The binder covers a surface of its target, a DUF960 domain-containing protein from Bacillus, made up of one face of a helix, the edge of a neighboring strand and a loop near the N-terminus. It is a 92-residue minibinder that meets this surface with its second and third helices, a loop and a terminal strand.

Target sequence: MKIFNLYRQCYGTASIDKILPSIITKSIWDFFKTQIIMRSNTKSLLSYKHIFNLKLEDNYLVLNYQQENLDFEIRSKTNVIVDNLPMEQSIWIIDNGKSFIMMLPSDY

Starting binder: HKLKKKAKKLKKLIDKVIKKIKKIEKKGGSKLLEQIIKVLKNIKKQLDKIEDAEDDDEEEEEEYEFFREAVYFFADMLADGSLENFVEFSIN

Backbone model:
């Protein structure tokens, strides 16, 4: 039985769809799936809760990624240009066993 | 031995994907691209084990499907240009 399936349905909540442009959500999903592949390849532990803190550096999107209860943090600067974020945004991806759901913390 | 043929085919796709990523690295590489190449090479090694297996079993089929999904994911990111979006990468 697989620990993880990349072709699980990936959903965003209505709040995510309202607040974030698709270029940002796609960047988060691309980064997330890359991390899942890399960590599965090294048989590293995977939390059900994945935390992204978004910010801008010189109008470039920066992702700061953590897994709940794991002691590491990954910072990724992207070439994605963003004029404005609503504010510093904390975005979660929750693995509920069937799907990955991108949400705001308030959606939980 | 169907899994053996599938594994050989996937290894050829991995070689194509690695070549394309290396072209992107020449333009301005990143640590992420290097790590993706490392993952793809490790998947090739795992596919060698699947090819050498005497019989196909359920665990190997599941591993193969995960490797296939991972390789197609990176291939799709190459095709749509998204792989070039990630320029810096640091672990704390």
């Amino acid at each position: 039985m697989k620990i993880f399936n990349l072709y699980r349905q990936c959903y965003g909540t209505a709040s995510i769809d309202k607040i974030l442009p698709s270029i940002i959500t796609k960047s988060i999903w691309d980064f997330f799936k890359t991390q899942i592949i890399m960590r599965s390849n090294t048989k590293s532990l995977l939390s059900y809760k994945h935390i992204f803190n978004l910010k801008l550096e010189d109008n470039y999107l920066v992702l700061n990624y953590q897994q709940e209860n794991l002691d590491f943090e990954i910072r990724s600067k992207t070439n994605v240009i963003v004029d404005n974020l609503p504010m510093e945004q904390s975005i979660w991806i929750i693995d509920n066993g069937k799907s990955f759901i991108m949400m705001l913390p308030s959606d939980y | 031995h169907k899994l053996k043929k599938k594994a050989k085919k996937l290894k050829k796709l991995i070689d194509k994907v690695i070549k394309k990523i290396k072209k992107i690295e020449k333009k301005g590489g990143s640590k992420l691209l290097e790590q993706i190449i490392k993952v793809l090479k490790n998947i090739k090694k795992q596919l060698d084990k699947i090819e050498d297996a005497e019989d196909d079993d359920e665990e190997e089929e599941e591993e193969y499907e995960f490797f296939r999904e991972a390789v197609y994911f990176f291939a799709d990111m190459l095709a749509d240009g998204s792989l070039e979006n990630f320029v810096e990468f640091s672990i704390n």

All structures and effects here come from a computer model's assessment of the interface, not from measurement. Each design makes swaps in the template, the best binder so far.

Binder I36, in helix 2, rests on target T34, and loop residue E84 makes a backbone hydrogen bond to target N79. Is binding better after I36T and E84R, or not?

Prediction: No, it's worse. R84 keeps the bond, but T36 has no steady contact. Lost nonpolar packing is a plausible cause, though the charge reversal may contribute.

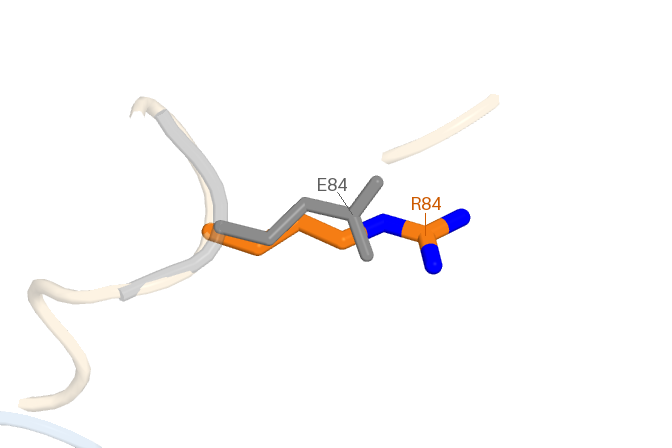
E84R is shown with the old side chain gray and the new one orange; target residues, blue in other close-ups, are too distant to draw. Each close-up shows one of several predicted models, with close polar atoms joined by dashes; the text counts only contacts that most of the models share.

The binder's loop residue F86 lies against target D30, F31 and T78, while strand residue I91 grazes target E73 and I74. Would F86W and I91V likely compromise the binder's hold?

Prediction: Unlikely; the hold probably stays about the same, and the template stands. W86 keeps target F31 and T78, trading D30 for S27, L63 and S76, and V91 meets target I74. This pocket seems to accept a larger ring.

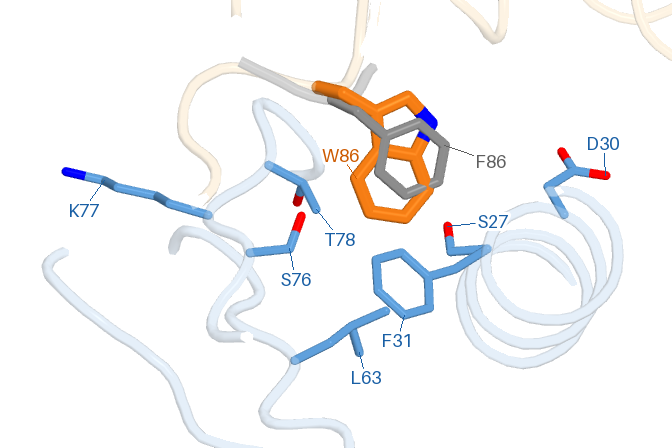
F86W is shown among target S27, D30, F31, L63, S76 and T78.

Binder N85, in the loop, pairs its backbone with target N79 and touches target V80; I91 only brushes the target strand. True or false: N85F and I91Y change binding very little.

Prediction: False; binding deteriorates. F85 keeps both contacts and adds target I23, while Y91 leans on target I74. These contacts don't explain the decline.

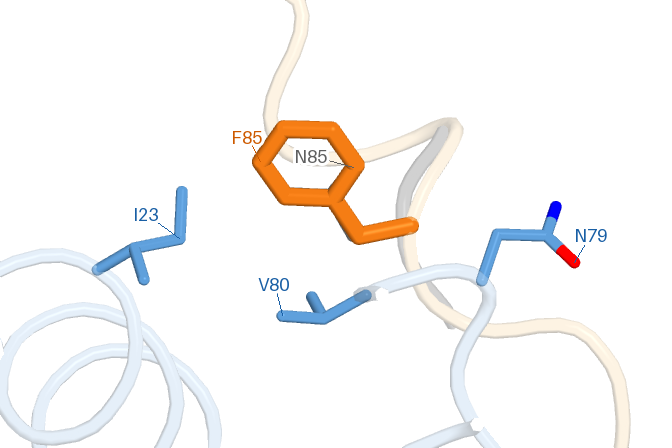
N85F is shown with target I23, N79 and V80.

Binder F74, in helix 3, covers target T34 and I37, while I91 sits at the interface's margin. Do F74D and I91T give the target a stronger partner than the template?

Prediction: No, a far weaker one. The binder cannot be placed reliably. Burying a carboxylate where a nonpolar ring sat is probably costly, though I91T may share the blame.

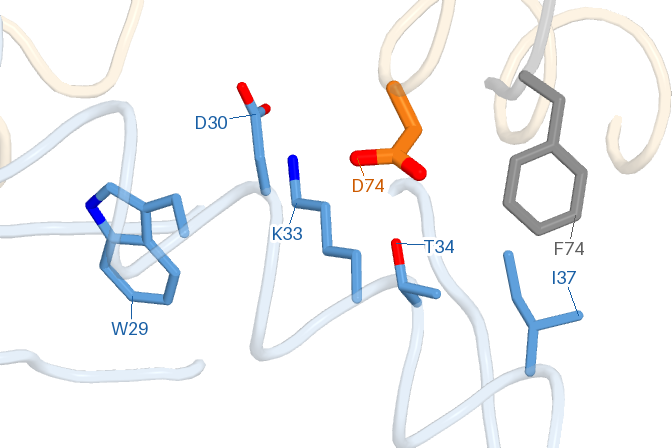
F74D is laid onto the template's pose near target W29, D30, K33, T34 and I37.

Binder M77, in helix 3, touches target D30, as does F86, which also reaches target F31 and T78. Is binding better after M77K and F86L, or not?

Prediction: It's worse. K77 forms a salt bridge with target D30 but approaches the like charge of target K26. L86 merely skims target T34, and the binder loop loses hydrogen bonds from S82 and N85. Both repulsion and the missing ring may unsettle it.

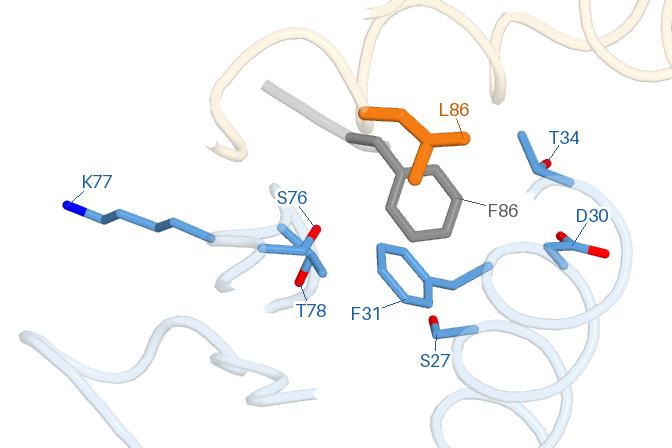
F86L is shown near target D30, F31, T34 and T78.

In helix 3, binder F73 spans target D30, K33, T34 and I37; E84 bonds to target N79. Would F73L and E84R likely loosen the binder's hold?

Prediction: Yes, and severely. R84 keeps its backbone bond. L73 retains target K33 and I37 but leaves D30 and T34 for Y7. Leucine probably covers too little of the helix, despite new hydrogen bonds nearby, although E84R's part is unresolved.

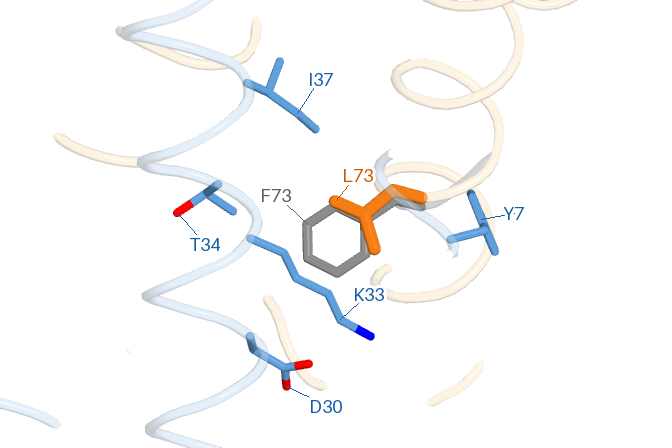
F73L is shown with target Y7, D30, K33, T34 and I37.

Binder V39, in helix 2, touches target M38 and N41, and F74 covers target T34 and I37. True or false: V39T and F74W leave binding much as it is.

Prediction: False; binding improves, and both swaps enter the template. T39 keeps valine's contacts. W74 keeps phenylalanine's, reaches target M38 and hydrogen-bonds to target T34, which binder F73 releases. Binder Q46 gains a bond to target N41. Tryptophan's broad ring and NH donor plausibly suit this partly polar patch, but neither swap is tested alone.

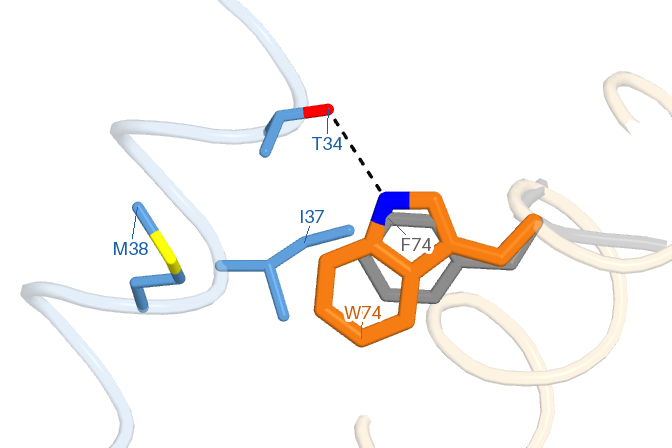
F74W is shown against target T34, I37 and M38.

In helix 3, binder E69 bonds to target L6's backbone and lies along target L6 and Y7, while A70 touches target I37. Could you check whether E69L and A70Y make a stronger partner?

Prediction: No, a much weaker one. L69 touches target I3 and Y7 without the bond. Y70 still meets target I37, but helix 2 loses contacts with target T34, M38 and N41, suggesting that the bulky ring wedges it away.

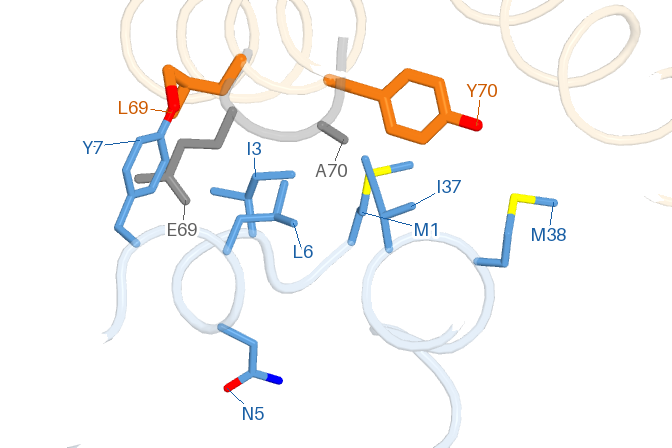
E69L and A70Y are shown with target I3, L6, Y7, I37 and M38.

Binder E69 holds target L6's backbone, and strand residue E88 forms a salt bridge with target R75 and backbone bonds with target S76 and K77. Is binding better after E69K and E88A, or not?

Prediction: Not better; worse. K69 bonds to target N5 and Y7 instead, and A88 only rests against target K77. Losing the charge pair and strand bonds probably matters, as may the altered loop contact.

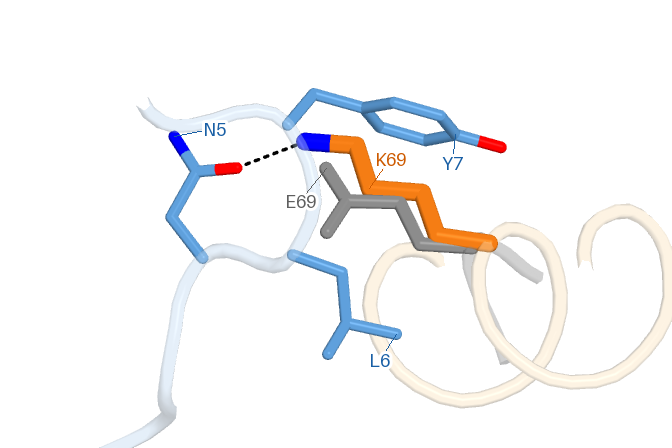
E69K is shown beside target N5, L6 and Y7.

Binder E62, in helix 3, has no lasting target contact, while strand residue S90 pairs backbones with target R75. Would E62A and S90L likely compromise the hold?

Prediction: Yes, badly. No dependable bound arrangement emerges, so contacts offer no explanation. Leucine may fit poorly beside target R75, or E62 may help indirectly.

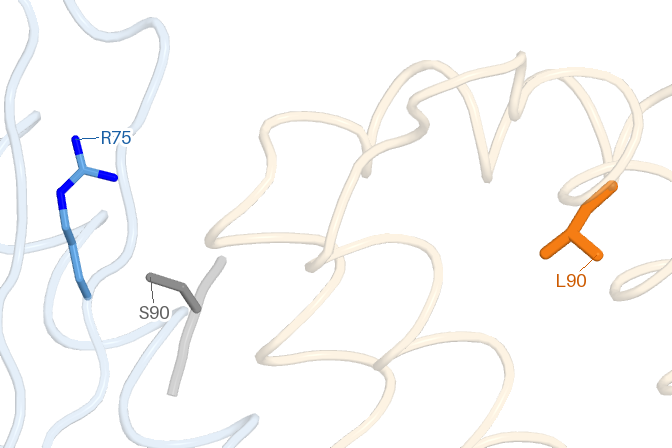
S90L is laid onto the template's pose beside target R75.

Binder D80, in helix 3, forms a salt bridge with target K26, and F86 nestles against target D30, F31 and T78. True or false: D80I and F86Y hardly change binding.

Prediction: False; binding weakens. Y86 keeps target F31 and T78 and bonds to target S27's backbone. I80 scarcely reaches target K26, which also loses its bond to binder S82. Leaving that lysine without polar partners is a likely cost.

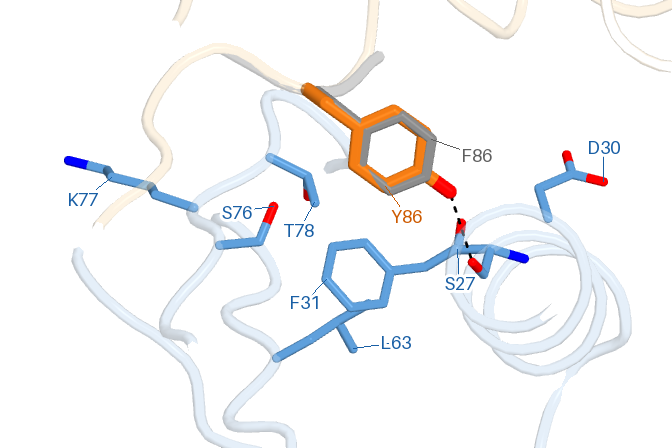
F86Y is shown among target S27, D30, F31 and T78.

Binder W74 bonds to target T34 and covers target I37 and M38, while I91 remains peripheral. Do W74R and I91T give the target a stronger partner?

Prediction: No, a far weaker one, with no trustworthy placement. Both charges at position 74 now fare poorly, consistent with a need for nonpolar bulk, but each comes paired with I91T.

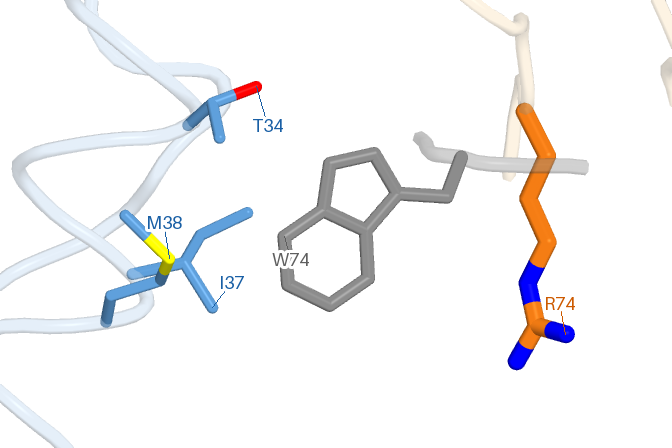
W74R is laid onto the template's pose near target T34, I37 and M38.

Binder W74 spans target T34, I37 and M38, and N85 meets target N79 and V80. Is binding better after W74V and N85M, or not?

Prediction: It's far worse. M85 keeps its contacts and adds target S27, but V74 reaches only target I37, and binder Q46 loses its bond to target N41. Being nonpolar appears insufficient at position 74; size probably matters too.

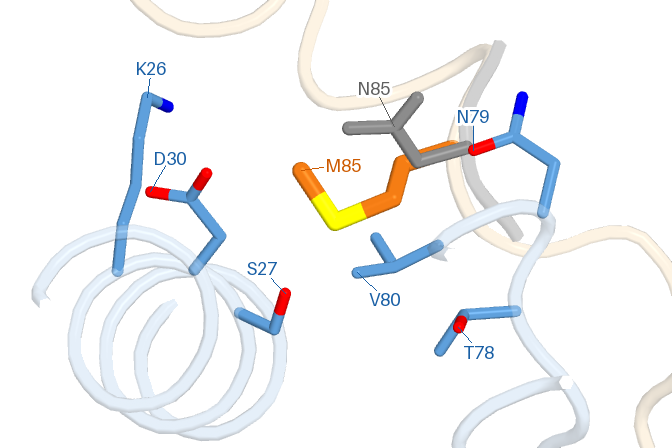
N85M is shown with target S27, N79 and V80.

Binder I36 rests on target T34, and F66, in helix 3, bridges target F4, I37 and S40. Would I36W and F66I likely weaken the hold?

Prediction: Yes, greatly. W36 still touches target T34, but I66 reaches only target I3 and F4. Binder W74 loses its bond to target T34 and its contact with target M38. Isoleucine may be too short to bridge loop and helix, and the added tryptophan may crowd W74.

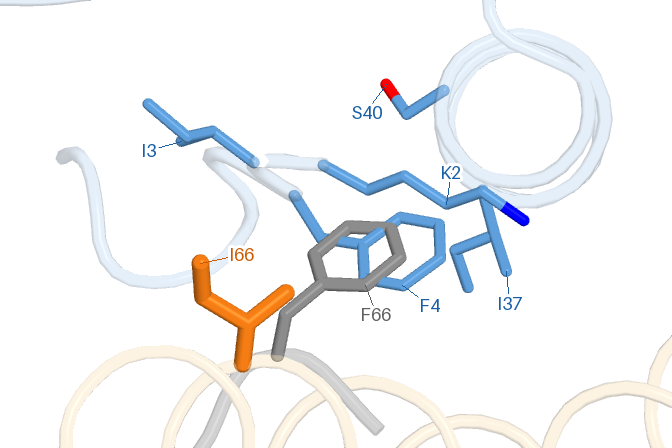
F66I is shown with target I3, F4, I37 and S40.

Binder N42, in helix 2, hydrogen-bonds to target N41, and S90 pairs with target R75's backbone. True or false: N42D and S90T change binding very little.

Prediction: False; binding improves, and this design becomes the template. Both bonds persist, while binder E62, F66 and E69 gain contacts with target I3, N41 and N5, respectively. Threonine's preference for strands or aspartate's strength as a hydrogen-bond acceptor could contribute.

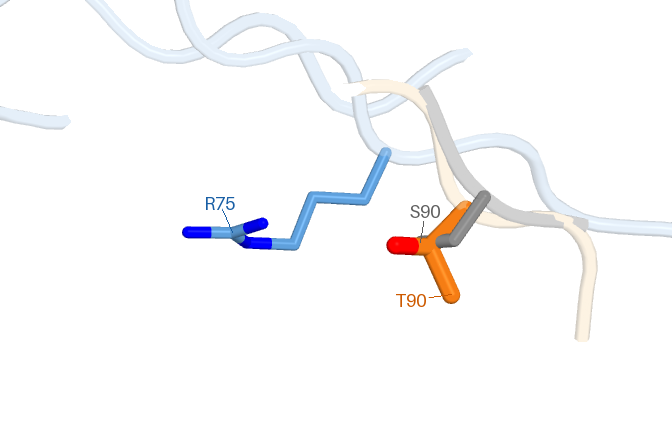
S90T is shown beside target R75.

Binder Q35, in helix 2, just brushes target M38, and E84 has its backbone bond to target N79. Could you check whether Q35V and E84H make a stronger partner?

Prediction: No, a weaker one. H84 keeps the bond. V35 settles onto target M38, but binder T39 and W74 lose that methionine, and F66 loses target F4. The new contact may displace more useful ones, or glutamate's charge may be missed.

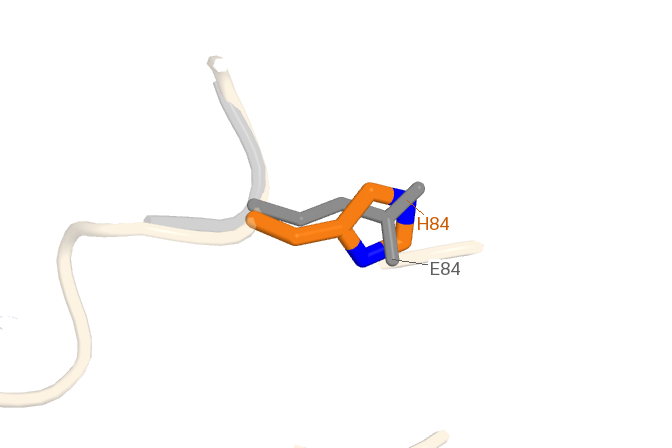
E84H is shown with no target residue near enough to draw.

The best design carries V39T, N42D, F74W and S90T. Its interface is confidently modelled, and it is predicted to bind far better than the start.

Final binder: HKLKKKAKKLKKLIDKVIKKIKKIEKKGGSKLLEQIIKTLKDIKKQLDKIEDAEDDDEEEEEEYEFFREAVYFWADMLADGSLENFVEFTIN

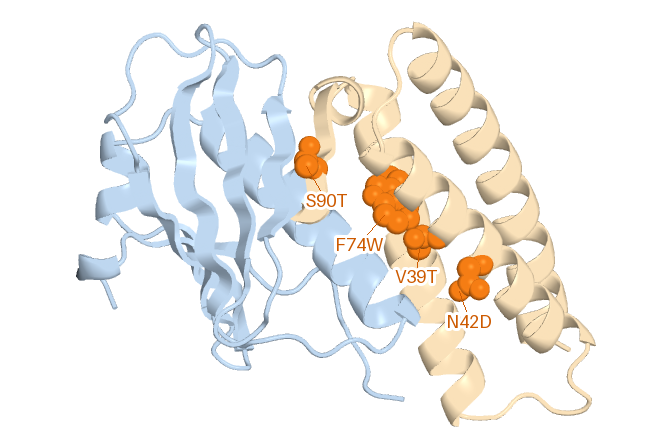
The final complex shows the target in pale blue, the binder in pale orange and the changed side chains as orange spheres.

The predictions favor aromatic rings along the target helix: binder F66, F73 and W74, the last combining broad packing with a hydrogen bond to target T34. They favor a small residue at binder position 70, isoleucine at 36, and phenylalanine or tryptophan at 86 against target F31.

Around this core, the favored contacts are polar. Binder T39, D42 and Q46 meet target N41, E69 holds target L6's backbone, and D80 and E88 pair with target K26 and R75. The binder strand joins the target's backbone to backbone, with threonine preferred at 90.

Because the swaps come in pairs, individual roles remain inferences. Still, the predictions argue against charge at 74, shrinking the aromatic residues, adding much bulk at 36, 70 or 90, and removing the acids at 62, 69, 80, 84 or 88.